The target is a bacterial B12-binding domain-containing protein, possibly just one domain of it, and the binder is an antibody Fv with a heavy chain (HC) and a light chain (LC).

Target sequence: MTTAPVRVLLSKSFIDSHDRAIKTVATALRDASMEVVLIDYETPEDVVVAALDEDVDVVGLSFMSGGQVDVTATVLDALRTRGAGDVPVVVGGTIRPFDVPALEKAGVAAVFRGGEKLSAMAETFDRLGRRRREEVARHGTR

Starting binder: VH: EVQLVESGGGLVKPGGSLKLSCTASGFTFSSSQMSWVRQTPEKRLEWVAFISDDGSKKYYPDTVKGRFTISRDNAENTLYLQMSSLKSEDTAIYYCARIDRYGLAYWGLGTTLTVSS VL: DIQMTQSPSSLSASLGGRVTITCKASQDINILLAWYQHKPGKGPRLLIHYASKLAPGIPSRFSGSGSGRDYSFSISNLEPEDVATYYCLQEFSDGSFGAGTKLELK

The two are predicted to dock like this:
Amino acid sequence: MTTAPVRVLLSKSFIDSHDRAIKTVATALRDASMEVVLIDYETPEDVVVAALDEDVDVVGLSFMSGGQVDVTATVLDALRTRGAGDVPVVVGGTIRPFDVPALEKAGVAAVFRGGEKLSAMAETFDRLGRRRREEVARHGTR
Amino acid sequence: EVQLVESGGGLVKPGGSLKLSCTASGFTFSSSQMSWVRQTPEKRLEWVAFISDDGSKKYYPDTVKGRFTISRDNAENTLYLQMSSLKSEDTAIYYCARIDRYGLAYWGLGTTLTVSS
Amino acid sequence: DIQMTQSPSSLSASLGGRVTITCKASQDINILLAWYQHKPGKGPRLLIHYASKLAPGIPSRFSGSGSGRDYSFSISNLEPEDVATYYCLQEFSDGSFGAGTKLELK
């Protein structure tokens, strides 16, 4: 039985001063017994460094405007380069439908565009984090 | 420089078929998502079709679904719109558009379809 | 289907003046809104994306704002080249345009 809490990094751009949405998600994840590290990023590398330093199971990126595909692809590539390519990345916020195929092709594990219940989002984060832990246990640290 | 050149428009009777082409240059076509958008005689703009970069995802509004097919040939840098069961309501200028991080950022000059008896 | 109600349908204004065009969406579109300029014989030109961000190369006399269902677009210091039809586009779903606003100079 895996009883340790899933550990999630949630991040948005430091320029984005509207943080109510990401804090609402953070509260929902904590209410679902997950640990949440919440940061603002100046560069995509900040996300990667924080994810490694905190040994997170899942990374969540929240977008208000611009950078959805570019930042996400950079984070995914940097995680792979640093040996953490098994950490799933989830994307949410202001996401155009046209960006979803590009995000999925880049390797995003889930996309939240709005209208999802917070409980369904929490279930997704928990499932992705537990799946990652199971894979790490079978294959060791990468 | 990004260029999109549409062709294949013309006069067709109701119930007819026509295939539009759009030749692309100045960007990596095989990495770009593409759309067709039309302008009606009333000057309204309407989205008509979407295709992902590898062609694996295609989307249409209900007004054309089942009658129009978007396709691409990445080796020839060409986008297509196959139209069948044409109606007078399909009369429009048809634009080829490239989707990038800014949205529908680059558009061609359009090709005109007239559906008339 | 998301309906975009664009107002007004036409405008007449003086050189150097300011105009404002509005679009109201039938539902919250989460700032996924763009503004286009269209001149006869040319393809539409992207001016504004994400409701308020200027596209590359667009002068700062163009501006946009709004949230939720309600969006505005303004041109200040009107120039002769601004004579065109302007459209909003929602990018929240499958994409729908406002009916357009024809701008003329007095």
């Amino acid at each position: 039985m895996t009883t340790a809490p899933v550990r999630v990094l949630l991040s948005k751009s430091f320029i984005d001063s509207h943080d109510r949405a990401i804090k609402t998600v953070a509260t929902a994840l904590r209410d679902a017994s997950m640990e949440v590290v919440l940061i603002d990023y100046e560069t995509p590398e900040d996300v990667v460094v924080a994810a490694l330093d905190e040994d997170v199971d899942v990374v969540g990126l929240s977008f208000m405007s611009g950078g959805q595909v570019d930042v996400t692809a950079t984070v995914l590539d940097a995680l792979r380069t640093r040996g953490a390519g098994d950490v799933p990345v989830v994307v949410g916020g202001t996401i155009r439908p046209f960006d979803v195929p590009a995000l999925e092709k880049a390797g995003v594990a889930a996309v939240f565009r709005g209208g999802e219940k917070l409980s369904a989002m929490a279930e997704t984060f928990d499932r992705l984090g537990r799946r990652r832990r199971e894979e790490v246990a079978r294959h060791g640290t990468r | 420089e990004v260029q999109l050149v549409e062709s294949g428009g013309g006069l067709v009777k109701p119930g007819g078929s026509l295939k539009l082409s759009c030749t692309a240059s100045g960007f990596t076509f095989s990495s770009s998502q593409m759309s067709w958008v039309r302008q009606t005689p009333e000057k309204r703009l309407e989205w008509v079709a979407f295709i992902s970069d590898d062609g694996s995802k295609k989307y249409y509004p209900d007004t054309v679904k089942g009658r129009f097919t978007i396709s691409r040939d990445n080796a020839e840098n060409t986008l297509y719109l196959q139209m069948s069961s044409l109606k007078s309501e399909d009369t429009a200028i048809y634009y080829c558009a490239r989707i990038d991080r800014y949205g529908l950022a680059y558009w061609g000059l359009g090709t005109t379809l007239t559906v008339s008896s | 289907d998301i309906q975009m109600t664009q107002s007004p349908s036409s405008l007449s204004a003086s050189l150097g003046g300011r105009v404002t065009i509005t679009c109201k969406a039938s539902q919250d579109i989460n700032i996924l809104l763009a503004w286009y300029q269209h001149k006869p014989g040319k393809g539409p030109r992207l001016l504004i994306h994400y409701a308020s961000k200027l596209a590359p190369g667009i002068p700062s006399r163009f501006s946009g704002s709004g949230s939720g269902r309600d969006y505005s677009f303004s041109i200040s210091n009107l120039e002769p080249e601004d004579v065109a039809t302007y459209y909003c586009l929602q990018e929240f779903s499958d994409g729908s345009f406002g009916a357009g606003t024809k701008l003329e100079l007095k």

The site spans target loops at Ser65–Gly66, Gly93–Arg96 and Arg113–Gly114, along with helical residues including Gln68, Asp70, Pro97, Phe98, Pro101 and Lys105. Numbering runs sequentially along each chain, and binder residues carry an HC or LC label.

All structures and binding effects here are computed, not measured, and may be mistaken. Each trial modifies the parent sequence, the best design so far, and is compared with it.

## Trial 1: HC 32 and 33

Say we put tyrosine in place of HC Ser32 and methionine in place of HC Gln33. Gain, loss, or no real change in binding?

Prediction: A large loss.

HC Ser32 has no steady contact, but HC Gln33 hydrogen-bonds to the backbone of target Phe98. Methionine cannot reproduce that bond, which may be why the variant has no reliable placement on the target.

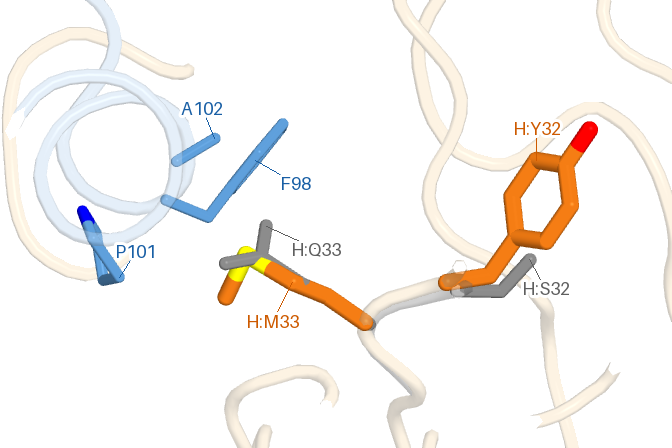
HC Ser32 to tyrosine and Gln33 to methionine near target Phe98, Pro101 and Ala102, with old side chains gray, new ones orange and target residues blue. Dashes in these pictures mark polar contacts in a single prediction; some don't hold up in repeat predictions, and the text doesn't count them.

## Trial 2: HC 50, LC 32 and 93

What do leucine in place of HC Phe50, tyrosine in place of LC Leu32 and tryptophan in place of LC Ser93 do to the strength of the complex?

Prediction: They weaken it greatly.

In the parent sequence, HC Phe50 rests against target Phe98, LC Leu32 meets target Thr94, and LC Ser93 grazes target Pro97. The variant's position is uncertain. Removing one ring and adding two bulky ones could spoil the fit.

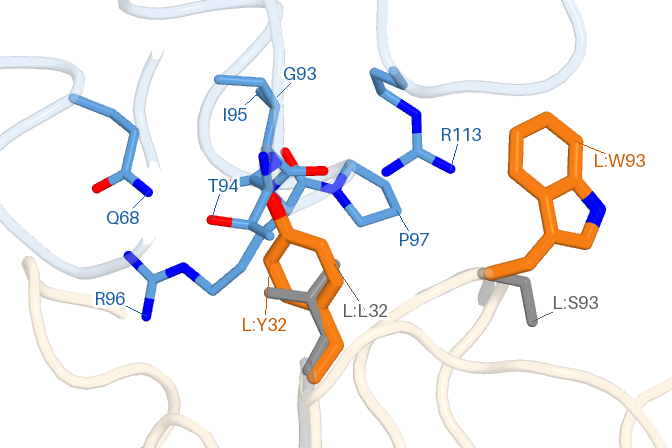
LC Leu32 to tyrosine and Ser93 to tryptophan, overlaid on the parent's pose near target Thr94, Arg96 and Pro97.

## Trial 3: HC 101 and LC 32

How's binding affected by glutamine in place of HC Arg101 and isoleucine in place of LC Leu32?

Prediction: Negatively.

HC Arg101 forms a salt bridge with target Asp70. Neutral glutamine gives that up, and its backbone bonds to target Arg96. LC Ile32 keeps target Thr94 and adds Arg96, so the missing charge pair is a plausible cost.

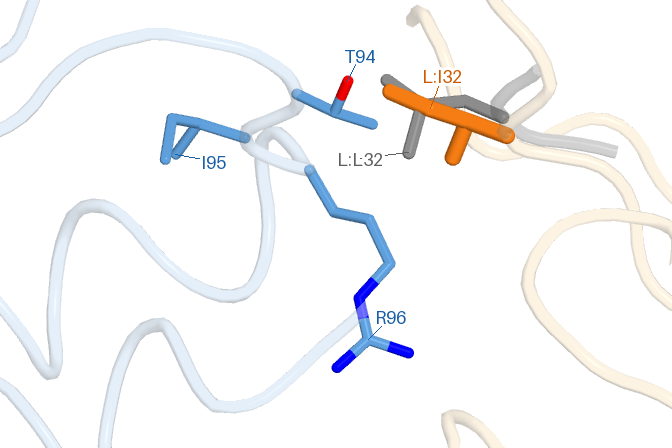
LC Leu32 to isoleucine beside target Thr94, Ile95 and Arg96.

## Trial 4: HC 32, 99 and 101

Suppose we introduce tyrosine in place of HC Ser32, valine in place of HC Ile99 and aspartate in place of HC Arg101. Gain, loss, or no real change?

Prediction: A large loss.

No dependable complex emerges. Aspartate would put a negative charge where arginine pairs with target Asp70, while valine shortens a side chain lying against target Phe98. Either could hurt, as could the tyrosine.

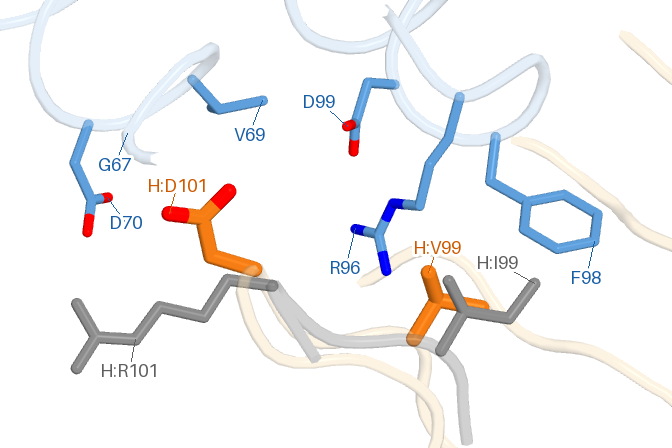
HC Arg101 to aspartate and Ile99 to valine near target Asp70, Arg96 and Phe98.

## Trial 5: HC 100 and LC 32

What do tyrosine in place of HC Asp100 and isoleucine in place of LC Leu32 do to the complex?

Prediction: They weaken it sharply.

HC Asp100 only brushes target Arg96, and LC Leu32 sits against target Thr94. This variant has no settled binding mode, whereas LC Ile32 allows one in trial 3. That casts suspicion on the bulky, uncharged tyrosine.

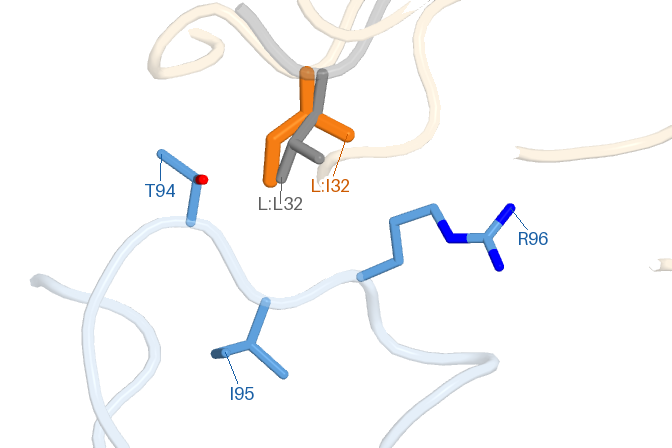
LC Leu32 to isoleucine, shown with target Thr94, Ile95 and Arg96.

## Trial 6: HC 54 and LC 91

How's binding affected by glutamate in place of HC Asp54 and aspartate in place of LC Glu91?

Prediction: Very negatively.

HC Asp54 skims target Lys105, and LC Glu91 lies against target Arg96. Both charges survive, yet the variant cannot be placed with confidence. Side-chain length may matter as well as charge.

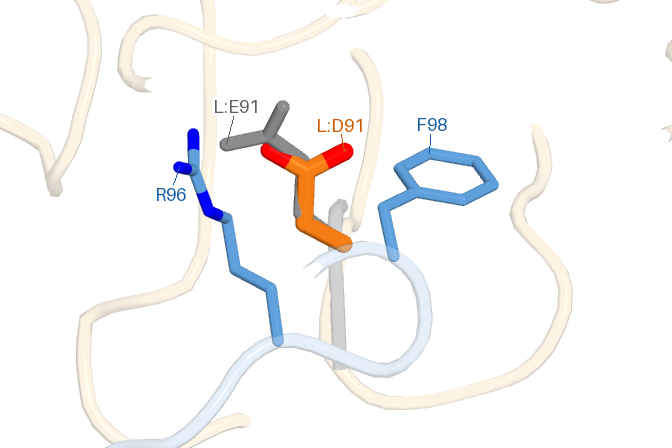
LC Glu91 to aspartate near target Arg96 and Phe98.

## Trial 7: HC 99 and 105

Say we engineer in leucine in place of HC Ile99 and serine in place of HC Ala105. Gain, loss, or no real change?

Prediction: A gain.

Leucine keeps isoleucine's contact with target Phe98, and HC 105 has no steady contact either way. Elsewhere, HC Trp47 now meets target Phe98 and HC Lys57 meets target Pro101, suggesting a snugger seating. Both substitutions enter the parent sequence.

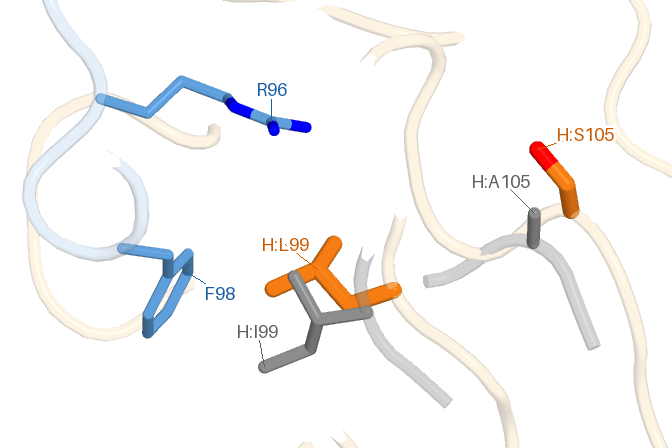
HC Ile99 to leucine and Ala105 to serine, with target Arg96 and Phe98.

## Trial 8: HC 33, LC 32 and 53

What do tyrosine in place of HC Gln33, methionine in place of LC Leu32 and asparagine in place of LC Lys53 do to the complex?

Prediction: They weaken it.

HC Tyr33 trades the bond to target Phe98 for contacts with target Pro101 and Ala102. LC Met32 adds target Ile95, while LC Asn53 stays peripheral. HC Asp100 loses a backbone bond to target Arg96, though its neighbors gain such bonds, and LC Tyr50 slips off target Ser65 and Gly66. The new contacts apparently fail to compensate.

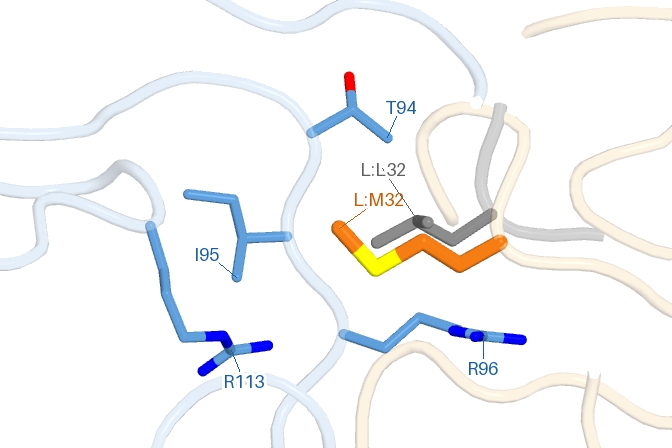
LC Leu32 to methionine near target Thr94, Ile95, Arg96 and Arg113.

## Trial 9: HC 101 and LC 92

How's binding affected by leucine in place of HC Arg101 and isoleucine in place of LC Phe92?

Prediction: Negatively.

LC 92 keeps its bond to target Arg113, which uses the binder's backbone. HC Leu101 cannot pair with target Asp70 and merely grazes target Arg96, again pointing to the lost charge.

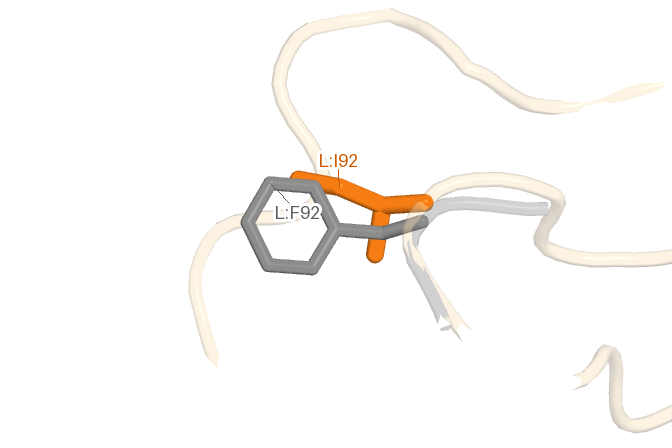
LC Phe92 to isoleucine, with no target residue close enough to draw.

## Trial 10: HC 50, 53 and 100

Suppose we use leucine in place of HC Phe50 and serine in place of both HC Asp53 and HC Asp100. Gain, loss, or no real change?

Prediction: A large loss.

These residues respectively touch target Phe98, form a salt bridge with target Lys105 and make a backbone bond to target Arg96. With a ring and two charges gone, no credible arrangement appears, and the blame cannot be divided.

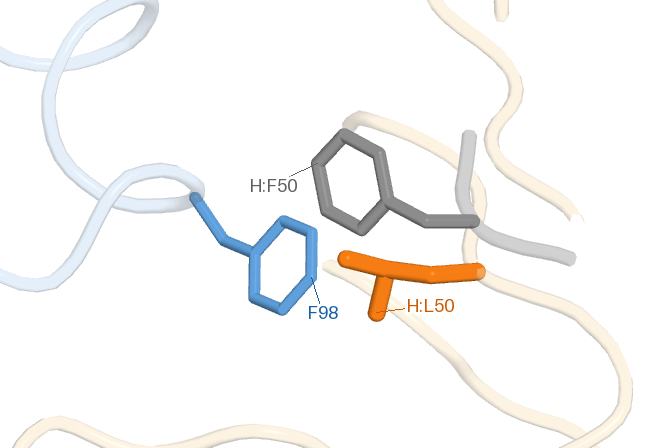
HC Phe50 to leucine beside target Phe98.

## Trial 11: HC 101 and LC 94

What do lysine in place of HC Arg101 and phenylalanine in place of LC Asp94 do to the complex?

Prediction: They strengthen it.

Lysine preserves the salt bridge to target Asp70. LC Phe94 lies against target Phe98, which aspartate hardly reaches, and a nonpolar ring plausibly suits that neighbor better. Although LC Glu91 loses a salt bridge to target Arg96, both substitutions carry forward.

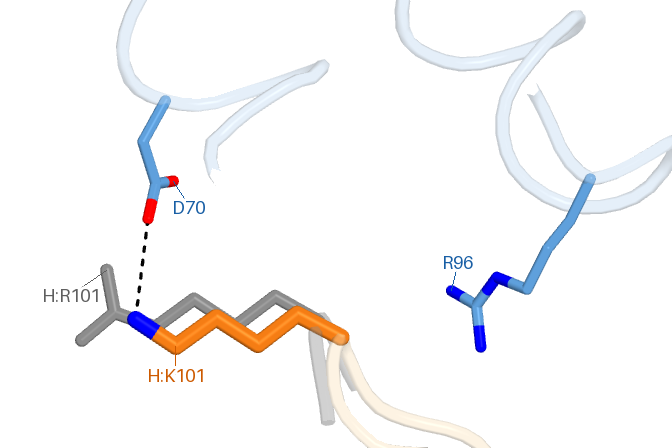
HC Arg101 to lysine near target Asp70 and Arg96.

## Trial 12: HC 100 and LC 50

How's binding affected by tryptophan in place of HC Asp100 and glycine in place of LC Tyr50?

Prediction: Very negatively.

LC Tyr50 covers target Ser65 and Thr94 and hydrogen-bonds to target Gln68. Glycine has no side chain for either job, and tryptophan may crowd the backbone bond from HC 100 to target Arg96. The variant's placement is unresolved.

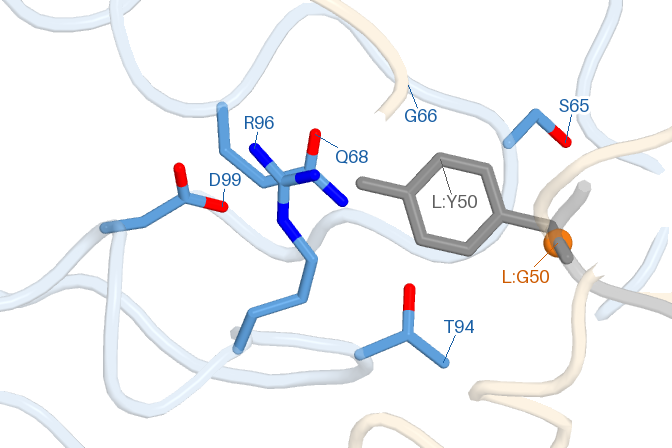
LC Tyr50 to glycine near target Ser65, Gln68 and Thr94.

## Trial 13: HC 99 and 100, LC 91

Say we put isoleucine in place of HC Leu99, tyrosine in place of HC Asp100 and arginine in place of LC Glu91. Gain, loss, or no real change?

Prediction: A large loss.

Isoleucine restores the starting residue beside target Phe98. The other substitutions remove two acids near target Arg96 and add a positive charge. Repulsion and crowding could explain why no trustworthy complex results.

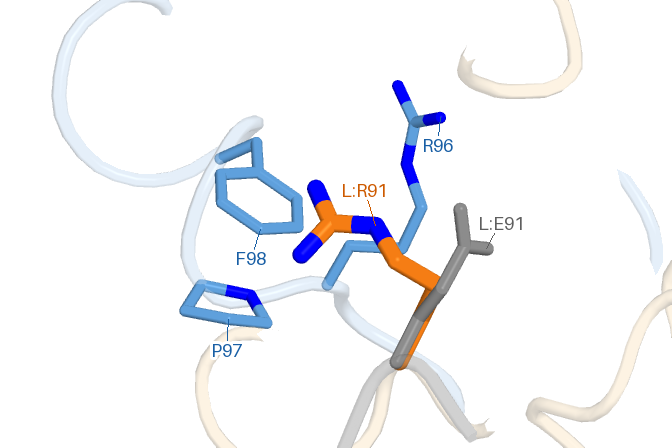
LC Glu91 to arginine, overlaid on the parent's pose near target Arg96, Pro97 and Phe98.

## Trial 14: HC 101 and LC 94

What do glycine in place of HC Lys101 and threonine in place of LC Phe94 do to the complex?

Prediction: They weaken it.

The salt bridge to target Asp70 disappears, and small LC Thr94 only skims target Pro97 and Phe98. HC Phe50 and HC Tyr59 pick up contacts around target Pro101, seemingly too little to offset those losses.

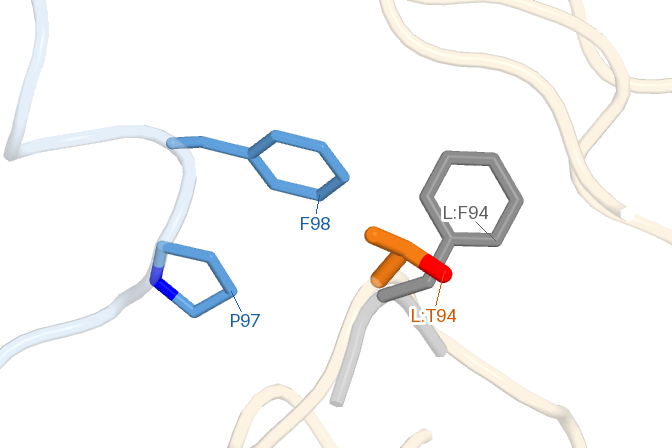
LC Phe94 to threonine near target Pro97 and Phe98.

## Trial 15: HC 54 and LC 32

How's binding affected by glycine in place of HC Asp54 and isoleucine in place of LC Leu32?

Prediction: Very negatively.

In this parent sequence HC Asp54 forms a salt bridge with target Lys105, which glycine abolishes. LC Ile32 keeps target Thr94 and Arg96 and adds Ile95. The lost bridge is the visible cost, though isoleucine also appears in two earlier predicted losses.

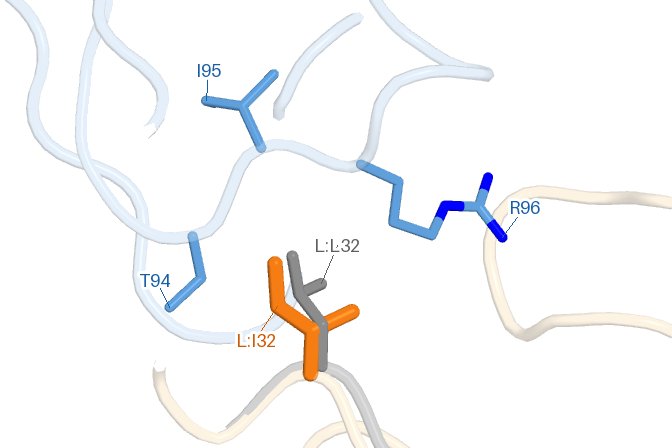
LC Leu32 to isoleucine next to target Thr94, Ile95 and Arg96.

## Trial 16: HC 59 and 102, LC 92

Suppose we introduce phenylalanine in place of both HC Tyr59 and HC Tyr102, and leucine in place of LC Phe92. Gain, loss, or no real change?

Prediction: A loss.

The HC positions contribute little contact before or after. LC Leu92 loses the backbone bond to target Arg113, HC Asp54 loses its salt bridge, and LC Leu32 leaves target Arg96. Together these suggest a shifted fit.

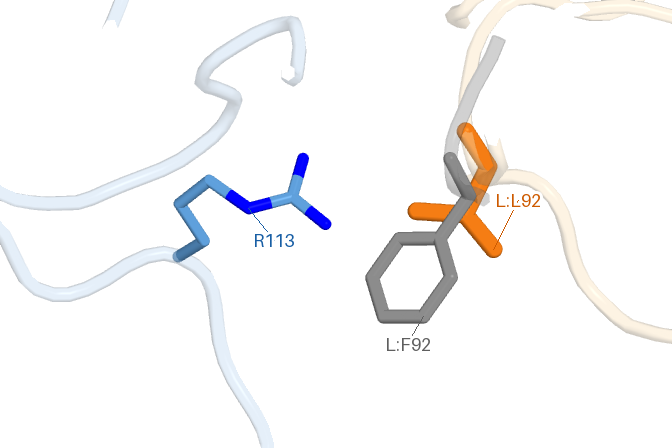
LC Phe92 to leucine near target Arg113.

## Trial 17: HC 59, LC 31 and 53

What do methionine in place of HC Tyr59, aspartate in place of LC Ile31 and glutamine in place of LC Lys53 do to the complex?

Prediction: They strengthen it.

Flexible, nonpolar HC Met59 settles against target Pro97 and Phe98, where tyrosine has no steady contact. LC Asp31 eases away from target Thr94, and LC Gln53 keeps target Ser65. LC Leu32 adds target Ile95, and LC Tyr50 adds target Arg96. Methionine may drive the gain, but it is not tested alone. All three are kept.

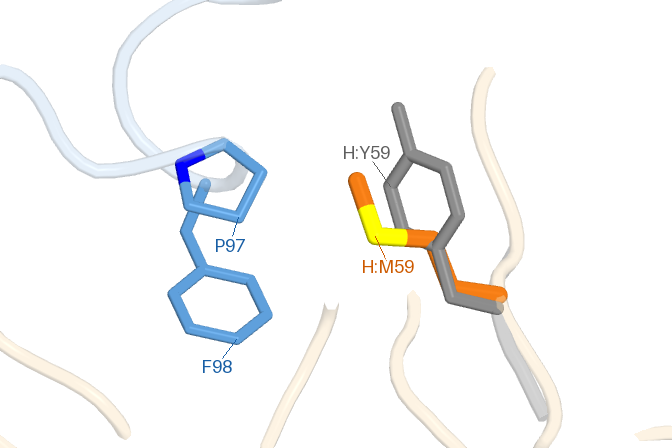
HC Tyr59 to methionine beside target Pro97 and Phe98.

## What the target wants

The best design combines trials 7, 11 and 17. Its modelled interface is confident, and it is predicted to bind far better than the start.

Final binder: VH: EVQLVESGGGLVKPGGSLKLSCTASGFTFSSSQMSWVRQTPEKRLEWVAFISDDGSKKMYPDTVKGRFTISRDNAENTLYLQMSSLKSEDTAIYYCARLDKYGLSYWGLGTTLTVSS VL: DIQMTQSPSSLSASLGGRVTITCKASQDINDLLAWYQHKPGKGPRLLIHYASQLAPGIPSRFSGSGSGRDYSFSISNLEPEDVATYYCLQEFSFGSFGAGTKLELK

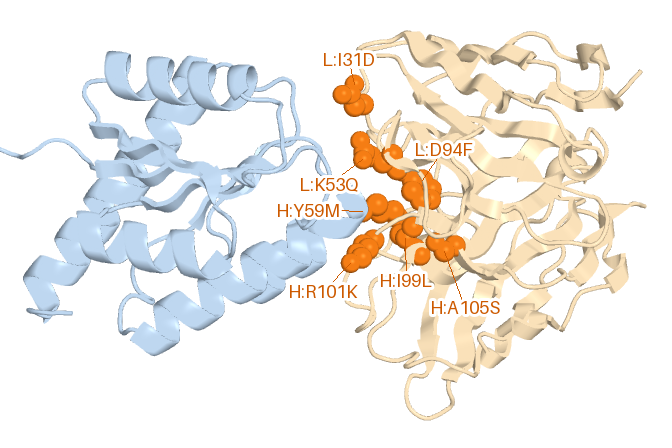
The final complex, with the target pale blue, the binder pale orange and side chains that differ from the start as orange spheres.

The predictions favor surrounding target Phe98 with aromatic and nonpolar side chains: HC Trp47, Phe50, Met59 and Leu99, plus LC Phe94. HC Gln33 adds a hydrogen bond to the target backbone there.

They also favor matched charges: lysine or arginine at HC 101 for target Asp70, aspartates at HC 53 and 54 for target Lys105, and HC Asp100 and LC Glu91 beside target Arg96. Along the target's loops, LC Leu32 covers Thr94 through Arg96, LC Tyr50 bonds to Gln68, and the backbone of LC Phe92 bonds to Arg113.

The predictions disfavor removing or reversing those charges, placing large rings at HC 100, stripping the rings from HC 50 or LC 50, and replacing HC Gln33 or LC Leu32. Since every trial combines substitutions, these preferences for individual positions remain inferences.